# Designing a minibinder against TssL

The surface our binder covers combines a helix bearing exposed aromatic rings, neighbouring loops with charged side chains, and part of a proline-rich tail. It belongs to the long form of TssL, a type VI secretion system protein from Rhizobium ruizarguesonis.

Target sequence: PPPPQQVKTPSRPDNLLAFLQPEVEKKLVTLSDSNGRLLVRISNSGLFATGSAEVSQKFHDLLQRIGGALAAENFRAVVVGYTDNVPIRTVQFPSNWHLSEARAKAVGEILSSFTGPGAILTEGRADTDPITANDTPEGREMNRRTEILVLTDPSERLNDAGLTTPRQAEMPDEPTVPAAGGGSR

Starting binder, 63 residues in three helices: SITEEQRKGLLKSIKFLRKMGATPEDEREYIRISKAFIRGEISEEEFIKRADKIYKRVFKRNQ

Every structure here is predicted, and every verdict on binding comes from scoring those modelled interfaces rather than from measurement. Each design is built on and compared with the best so far, called the template. Replaced residues always belong to the binder, and the partners they touch belong to the target.

## The Trp97 helix and its surroundings

Problem: Lys56 rests against Trp97 and forms a salt bridge with Asp127, while Lys35 only grazes Pro175. What do Lys35Arg and Lys56Glu do together?

Solution: Predicted affinity falls sharply, and the model cannot place the binder reliably. Glutamate would face a like charge at Asp127, a plausible cause.

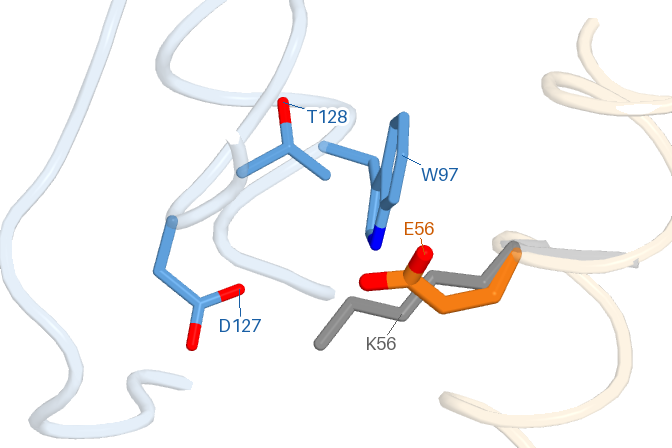
Lys56Glu beside target Trp97, Asp127 and Thr128, with the old side chain gray, the new one orange and target residues blue, as in all close-ups. Each close-up shows one of several predicted models, with close polar atoms joined by dashes; some don't hold up in repeat predictions, and the text doesn't count them.

Problem: Glu5 brushes Val91, and Gly9 brushes Pro94. How does the binder fare with Glu5Tyr and Gly9Trp?

Solution: It is predicted to bind worse, with an uncertain pose. Two large rings may crowd this loop.

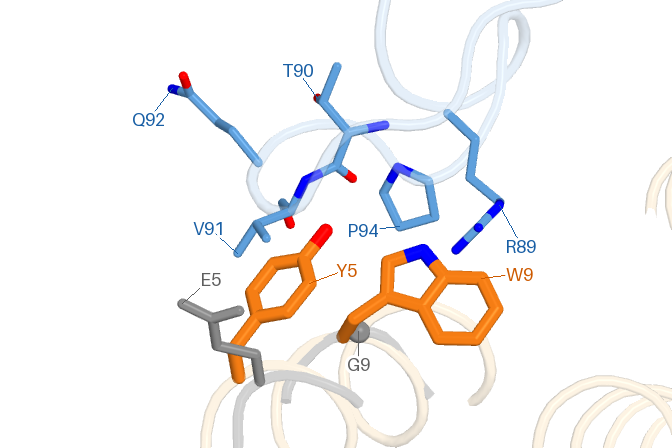
Glu5Tyr and Gly9Trp near target Val91, Gln92 and Pro94.

Problem: Leu11 lies against Met171, and Ser13 hydrogen-bonds to His98. What follows from Leu11Ile and Ser13Leu?

Solution: The design is far inferior by the score and finds no dependable placement. Leucine cannot make serine's side-chain hydrogen bond, though the branched isoleucine may also fit poorly.

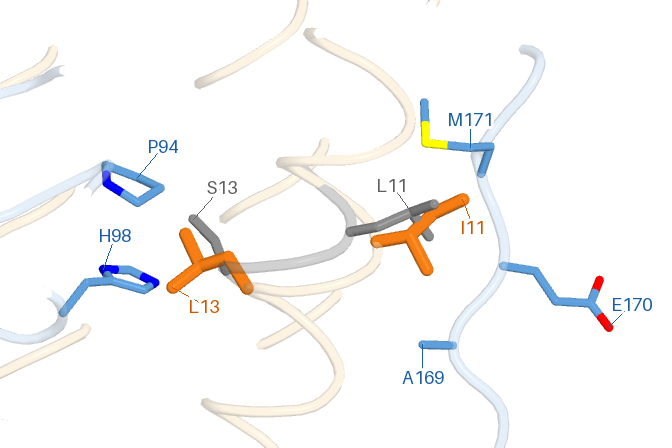
Ser13Leu and Leu11Ile with target His98 and Met171.

Problem: Tyr55 leans on Trp97, while Asn62 has no lasting partner. What about Tyr55His with Asn62Met?

Solution: Binding is much less likely, by the model, and the pose is unresolved. A smaller, more polar ring may cover Trp97 less well.

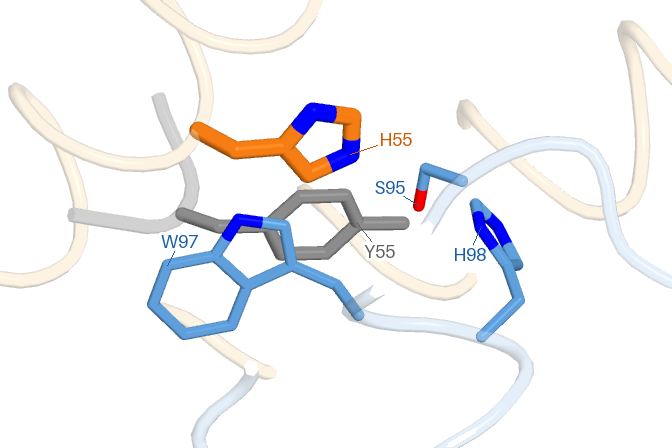
Tyr55His beside target Trp97 and His98.

Problem: Glu27 skims Arg167, Arg32 makes no regular contact, and Tyr55 meets Trp97. What comes of Glu27Tyr, Arg32Glu and Tyr55Ser?

Solution: Predicted affinity drops steeply, leaving no trustworthy pose. Losing the ring at 55 is one suspect among three.

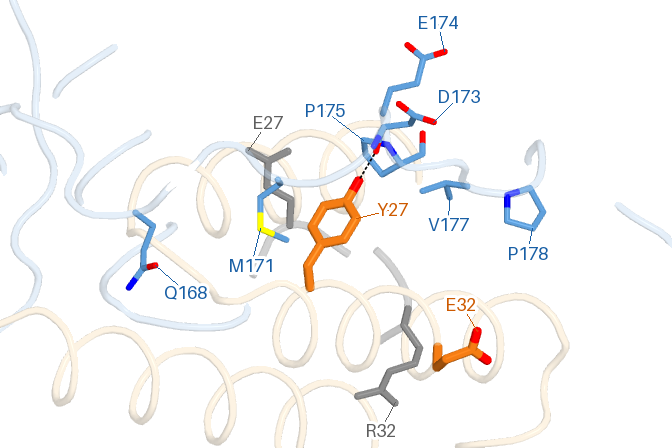
Glu27Tyr and Arg32Glu with target tail residues including Met171, Glu174 and Pro175.

Problem: Pro24 touches Arg167, Glu44 pairs with Arg89, and Tyr55 touches Trp97. Where do Pro24Leu, Glu44Ile and Tyr55His lead?

Solution: This design is predicted to bind far worse, and its position is uncertain. Isoleucine cannot keep the salt bridge, but the other replacements may share the blame.

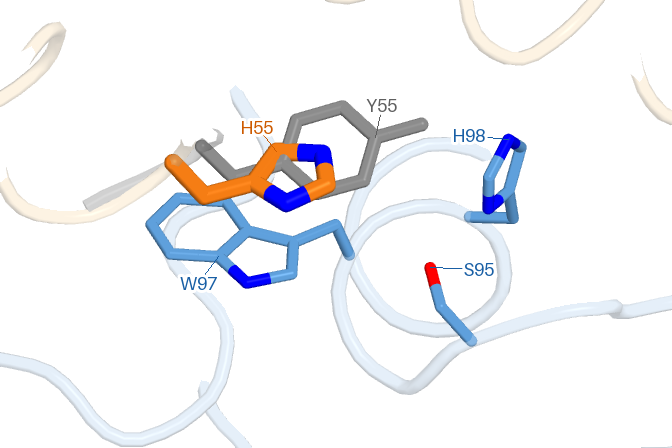
Tyr55His near target Ser95, Trp97 and His98.

Problem: Met20 and Tyr55 both contact Trp97. What is the effect of Met20Gln and Tyr55Phe?

Solution: By the score it is greatly inferior, with no settled pose. Phenylalanine keeps the ring, so the polar glutamine beside Trp97 seems the likelier cause.

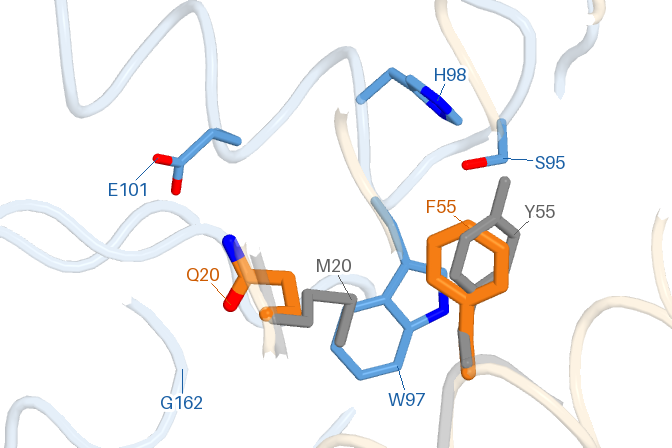
Tyr55Phe and Met20Gln around target Trp97, His98 and Glu101.

Problem: Phe16 sits against Trp97 and Glu101, Glu44 pairs with Arg89, and Tyr55 meets Trp97. How do Phe16Lys, Glu44Leu and Tyr55Phe perform?

Solution: The model finds binding far less likely and offers no reliable complex. A charge in the hydrophobic cluster and a lost salt bridge could each be costly. The starting binder remains the template.

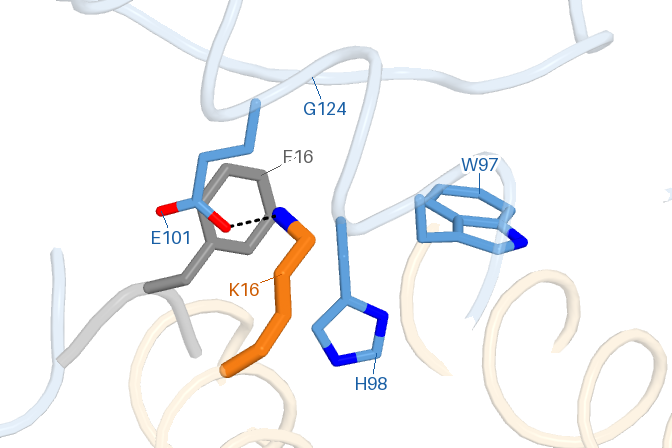
Phe16Lys facing target Trp97, His98 and Glu101.

Problem: Gln6 has no consistent partner, and Phe59 lies against Trp97 and Arg125. What happens with Gln6Asn and Phe59Tyr?

Solution: Predicted affinity rises greatly, and this becomes the template. In a shifted pose, Asn6 hydrogen-bonds to Arg89. Tyr59 keeps the old packing, reaches Thr128 and hydrogen-bonds to Arg125, while binder Ser13 loses its bond to His98. A ring with a hydroxyl plausibly suits the border between Trp97 and a polar loop, though neither replacement is tested alone.

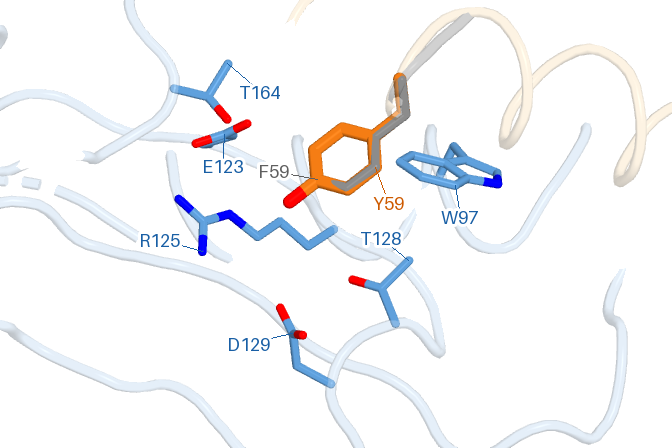
Phe59Tyr among target Trp97, Arg125, Thr128 and Asp129.

Problem: Phe16 now touches Trp97, His98 and Glu101, and Lys35 has no stable contact. What do Phe16Leu and Lys35Arg bring?

Solution: The design is superior by the score, and both replacements are kept. Leu16 holds the same partners, and Arg35 stays unengaged. As the pose moves, binder Ser13 regains its bond to His98 and Lys19 settles against Glu101, away from the like charge of target Lys105. Tyr59 loses its bond to Arg125. The smaller leucine may let the helices sit together more comfortably.

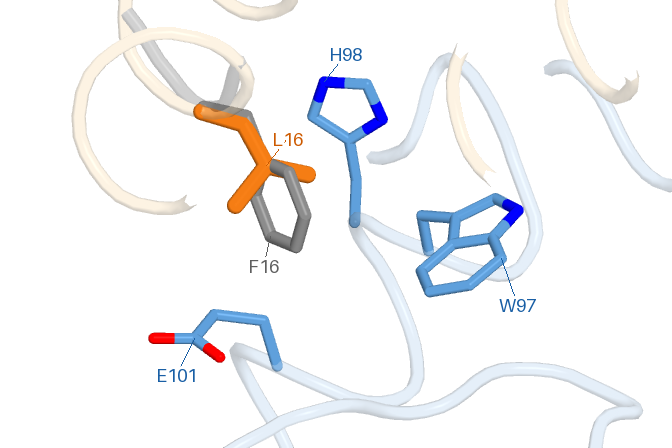
Phe16Leu against target Trp97, His98 and Glu101.

## The tail and the charged rim

Problem: Lys15 and Lys49 lack regular partners, while Tyr55 rests on Trp97. What results from Lys15Trp, Lys49Arg and Tyr55Phe?

Solution: It is predicted to bind better and becomes the template. The pose adjusts, Trp15 nestles against Met171, Glu174 and Pro175, and Phe55 touches His98 as well as Trp97. Arg49 makes no lasting contact. The broad indole probably suits the tail's methionine and proline. Tyr55Phe is evidently tolerated here, so its earlier showings may reflect the accompanying replacements or the different template.

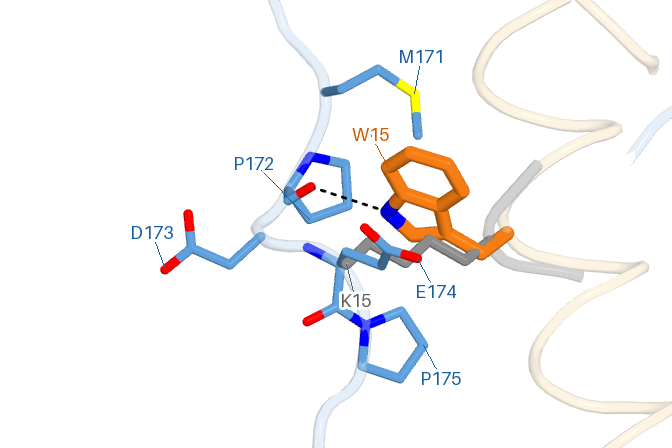
Lys15Trp beside target Met171, Glu174 and Pro175.

Problem: Trp15 holds the tail, Lys19 pairs with Glu101 and bonds to the Thr122 backbone, and Lys56 contacts Trp97, Thr128 and Asp127. What about Trp15Arg, Lys19Ser and Lys56Glu?

Solution: Predicted affinity falls a long way. Arg15 merely grazes Pro175, Ser19 loses its partners, and Glu56 scarcely reaches Trp97. Removing the tail packing and both salt bridges probably explains the drop, in unknown shares.

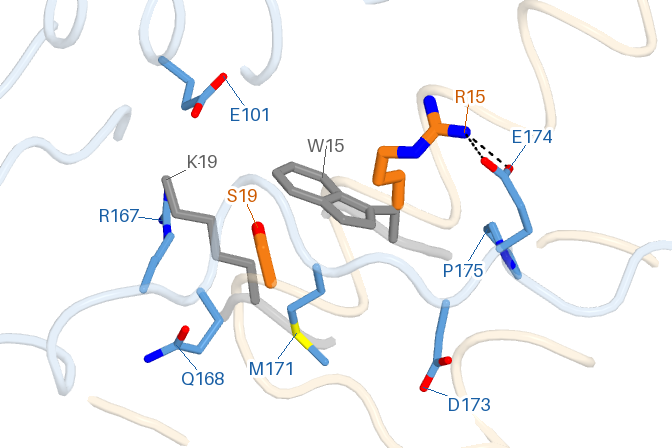
Trp15Arg and Lys19Ser with target Glu101, Met171 and Pro175.

Problem: Arg7 has no fixed partner, Glu44 pairs with Arg89, and Asp52 hydrogen-bonds to Trp97 near the like charge of Asp127. How do Arg7Ala, Glu44Asp and Asp52Trp fare?

Solution: The design is much less likely to bind, by the model, and has no credible pose. Tryptophan removes the charge conflict but trades a hydrogen-bond acceptor for bulk, and the shorter Asp44 may struggle to reach Arg89.

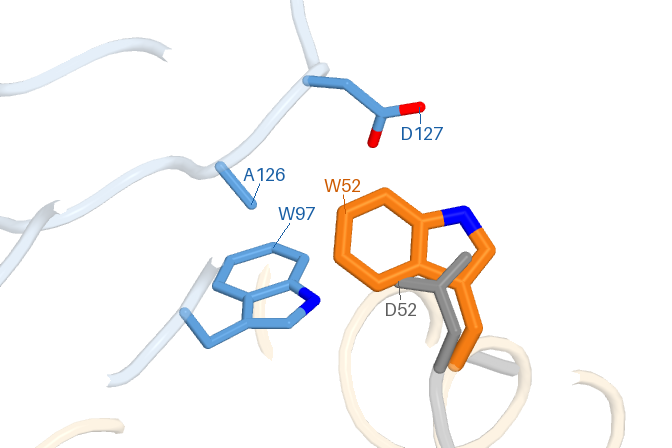
Asp52Trp near target Trp97, Ala126 and Asp127.

Problem: Thr3 brushes Ser184, and Ile48 lies against Arg89. What do Thr3Leu and Ile48Trp do?

Solution: The result is inferior by the score. Leu3 is unengaged, and Trp48 adds Pro94 and Ser95 to its partners. However, the pose shifts, parting binder Glu5 from Val91 and binder Phe37 from Arg89. The large ring may gain its contacts at its neighbours' expense.

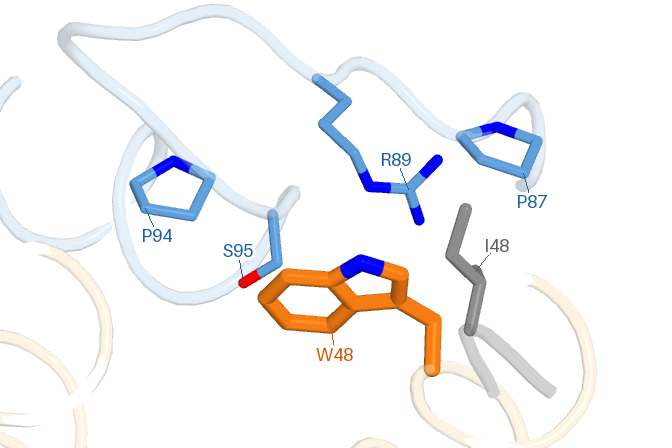
Ile48Trp among target Pro87, Arg89, Pro94 and Ser95.

Problem: Arg7 makes no steady contact, while Trp15 covers Met171, Glu174 and Pro175. What follows from Arg7Phe and Trp15Arg?

Solution: The binder is predicted to bind much worse. Neither new side chain engages the target in the shifted pose. Since position 7 has no partner before or after, the lost tail packing is the likelier cause.

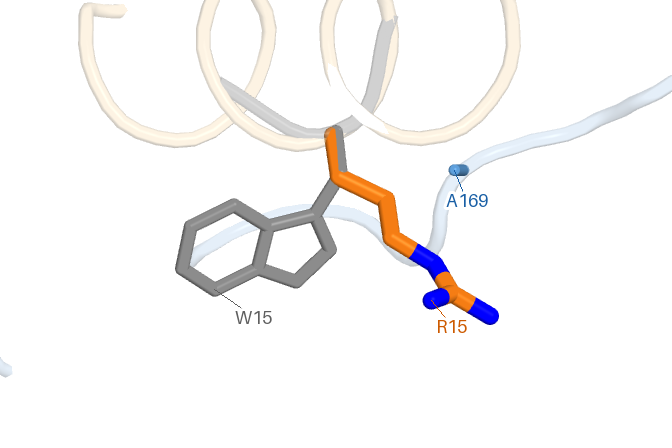
Trp15Arg with target Ala169.

Problem: From the same unengaged Arg7 and tail-bound Trp15, where do Arg7Thr and Trp15Pro lead?

Solution: Predicted affinity falls. Neither replacement finds a partner, and binder Phe37 leaves Arg89 as the pose moves. Losing the indole again seems responsible, and proline may disturb the helix. The contacts do not explain why this design suffers less than those with Arg15.

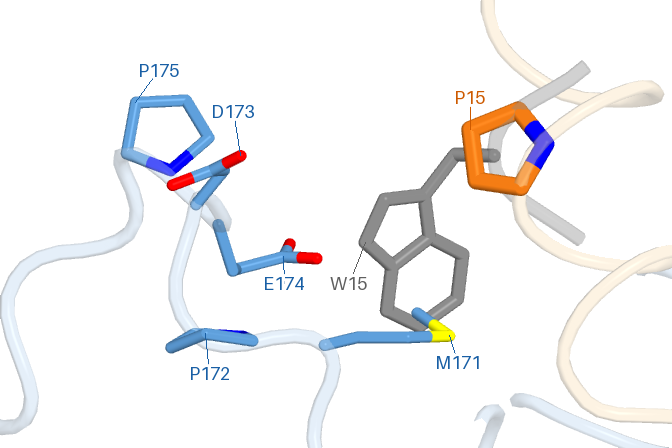
Trp15Pro near target Met171, Glu174 and Pro175.

## The whole interface

The best design carries Gln6Asn, Lys15Trp, Phe16Leu, Lys35Arg, Lys49Arg, Tyr55Phe and Phe59Tyr. It is predicted to bind far better than the starting binder, with a confidently modelled interface.

Final sequence: SITEENRKGLLKSIWLLRKMGATPEDEREYIRISRAFIRGEISEEEFIRRADKIFKRVYKRNQ

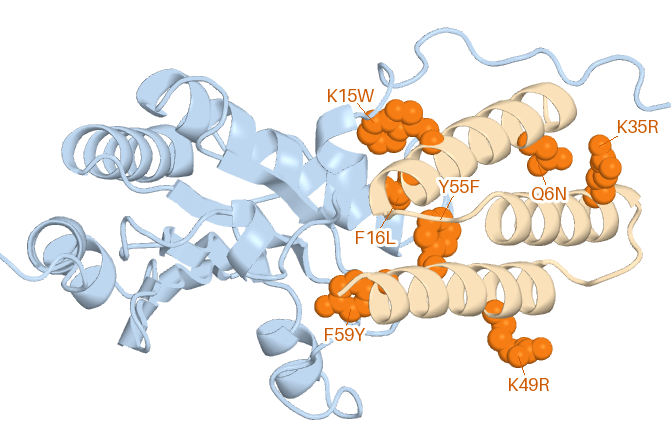
The final complex, with the target pale blue, the binder pale orange and side chains that differ from the start as orange spheres.

The predictions favor a hydrophobic cluster around target Trp97: binder Leu16, Met20, a phenyl ring at 55, and Tyr59, which in the final model also hydrogen-bonds to target Asp129. They favor tryptophan at binder position 15 against the tail's Met171 and Pro175.

Around this core, they favor keeping complementary charges: binder Lys19 with target Glu101, Lys56 with Asp127, and Glu44 with Arg89. Small polar residues at binder positions 13 and 52 supply hydrogen bonds to target His98 and Trp97.

Because replacements always come in groups, the warnings are inferences. The predictions argue against polar or charged replacements at binder positions 16, 20 and 55, an acid at 56, losing the ring at 15, and bulky rings at 5, 9, 48 and 52.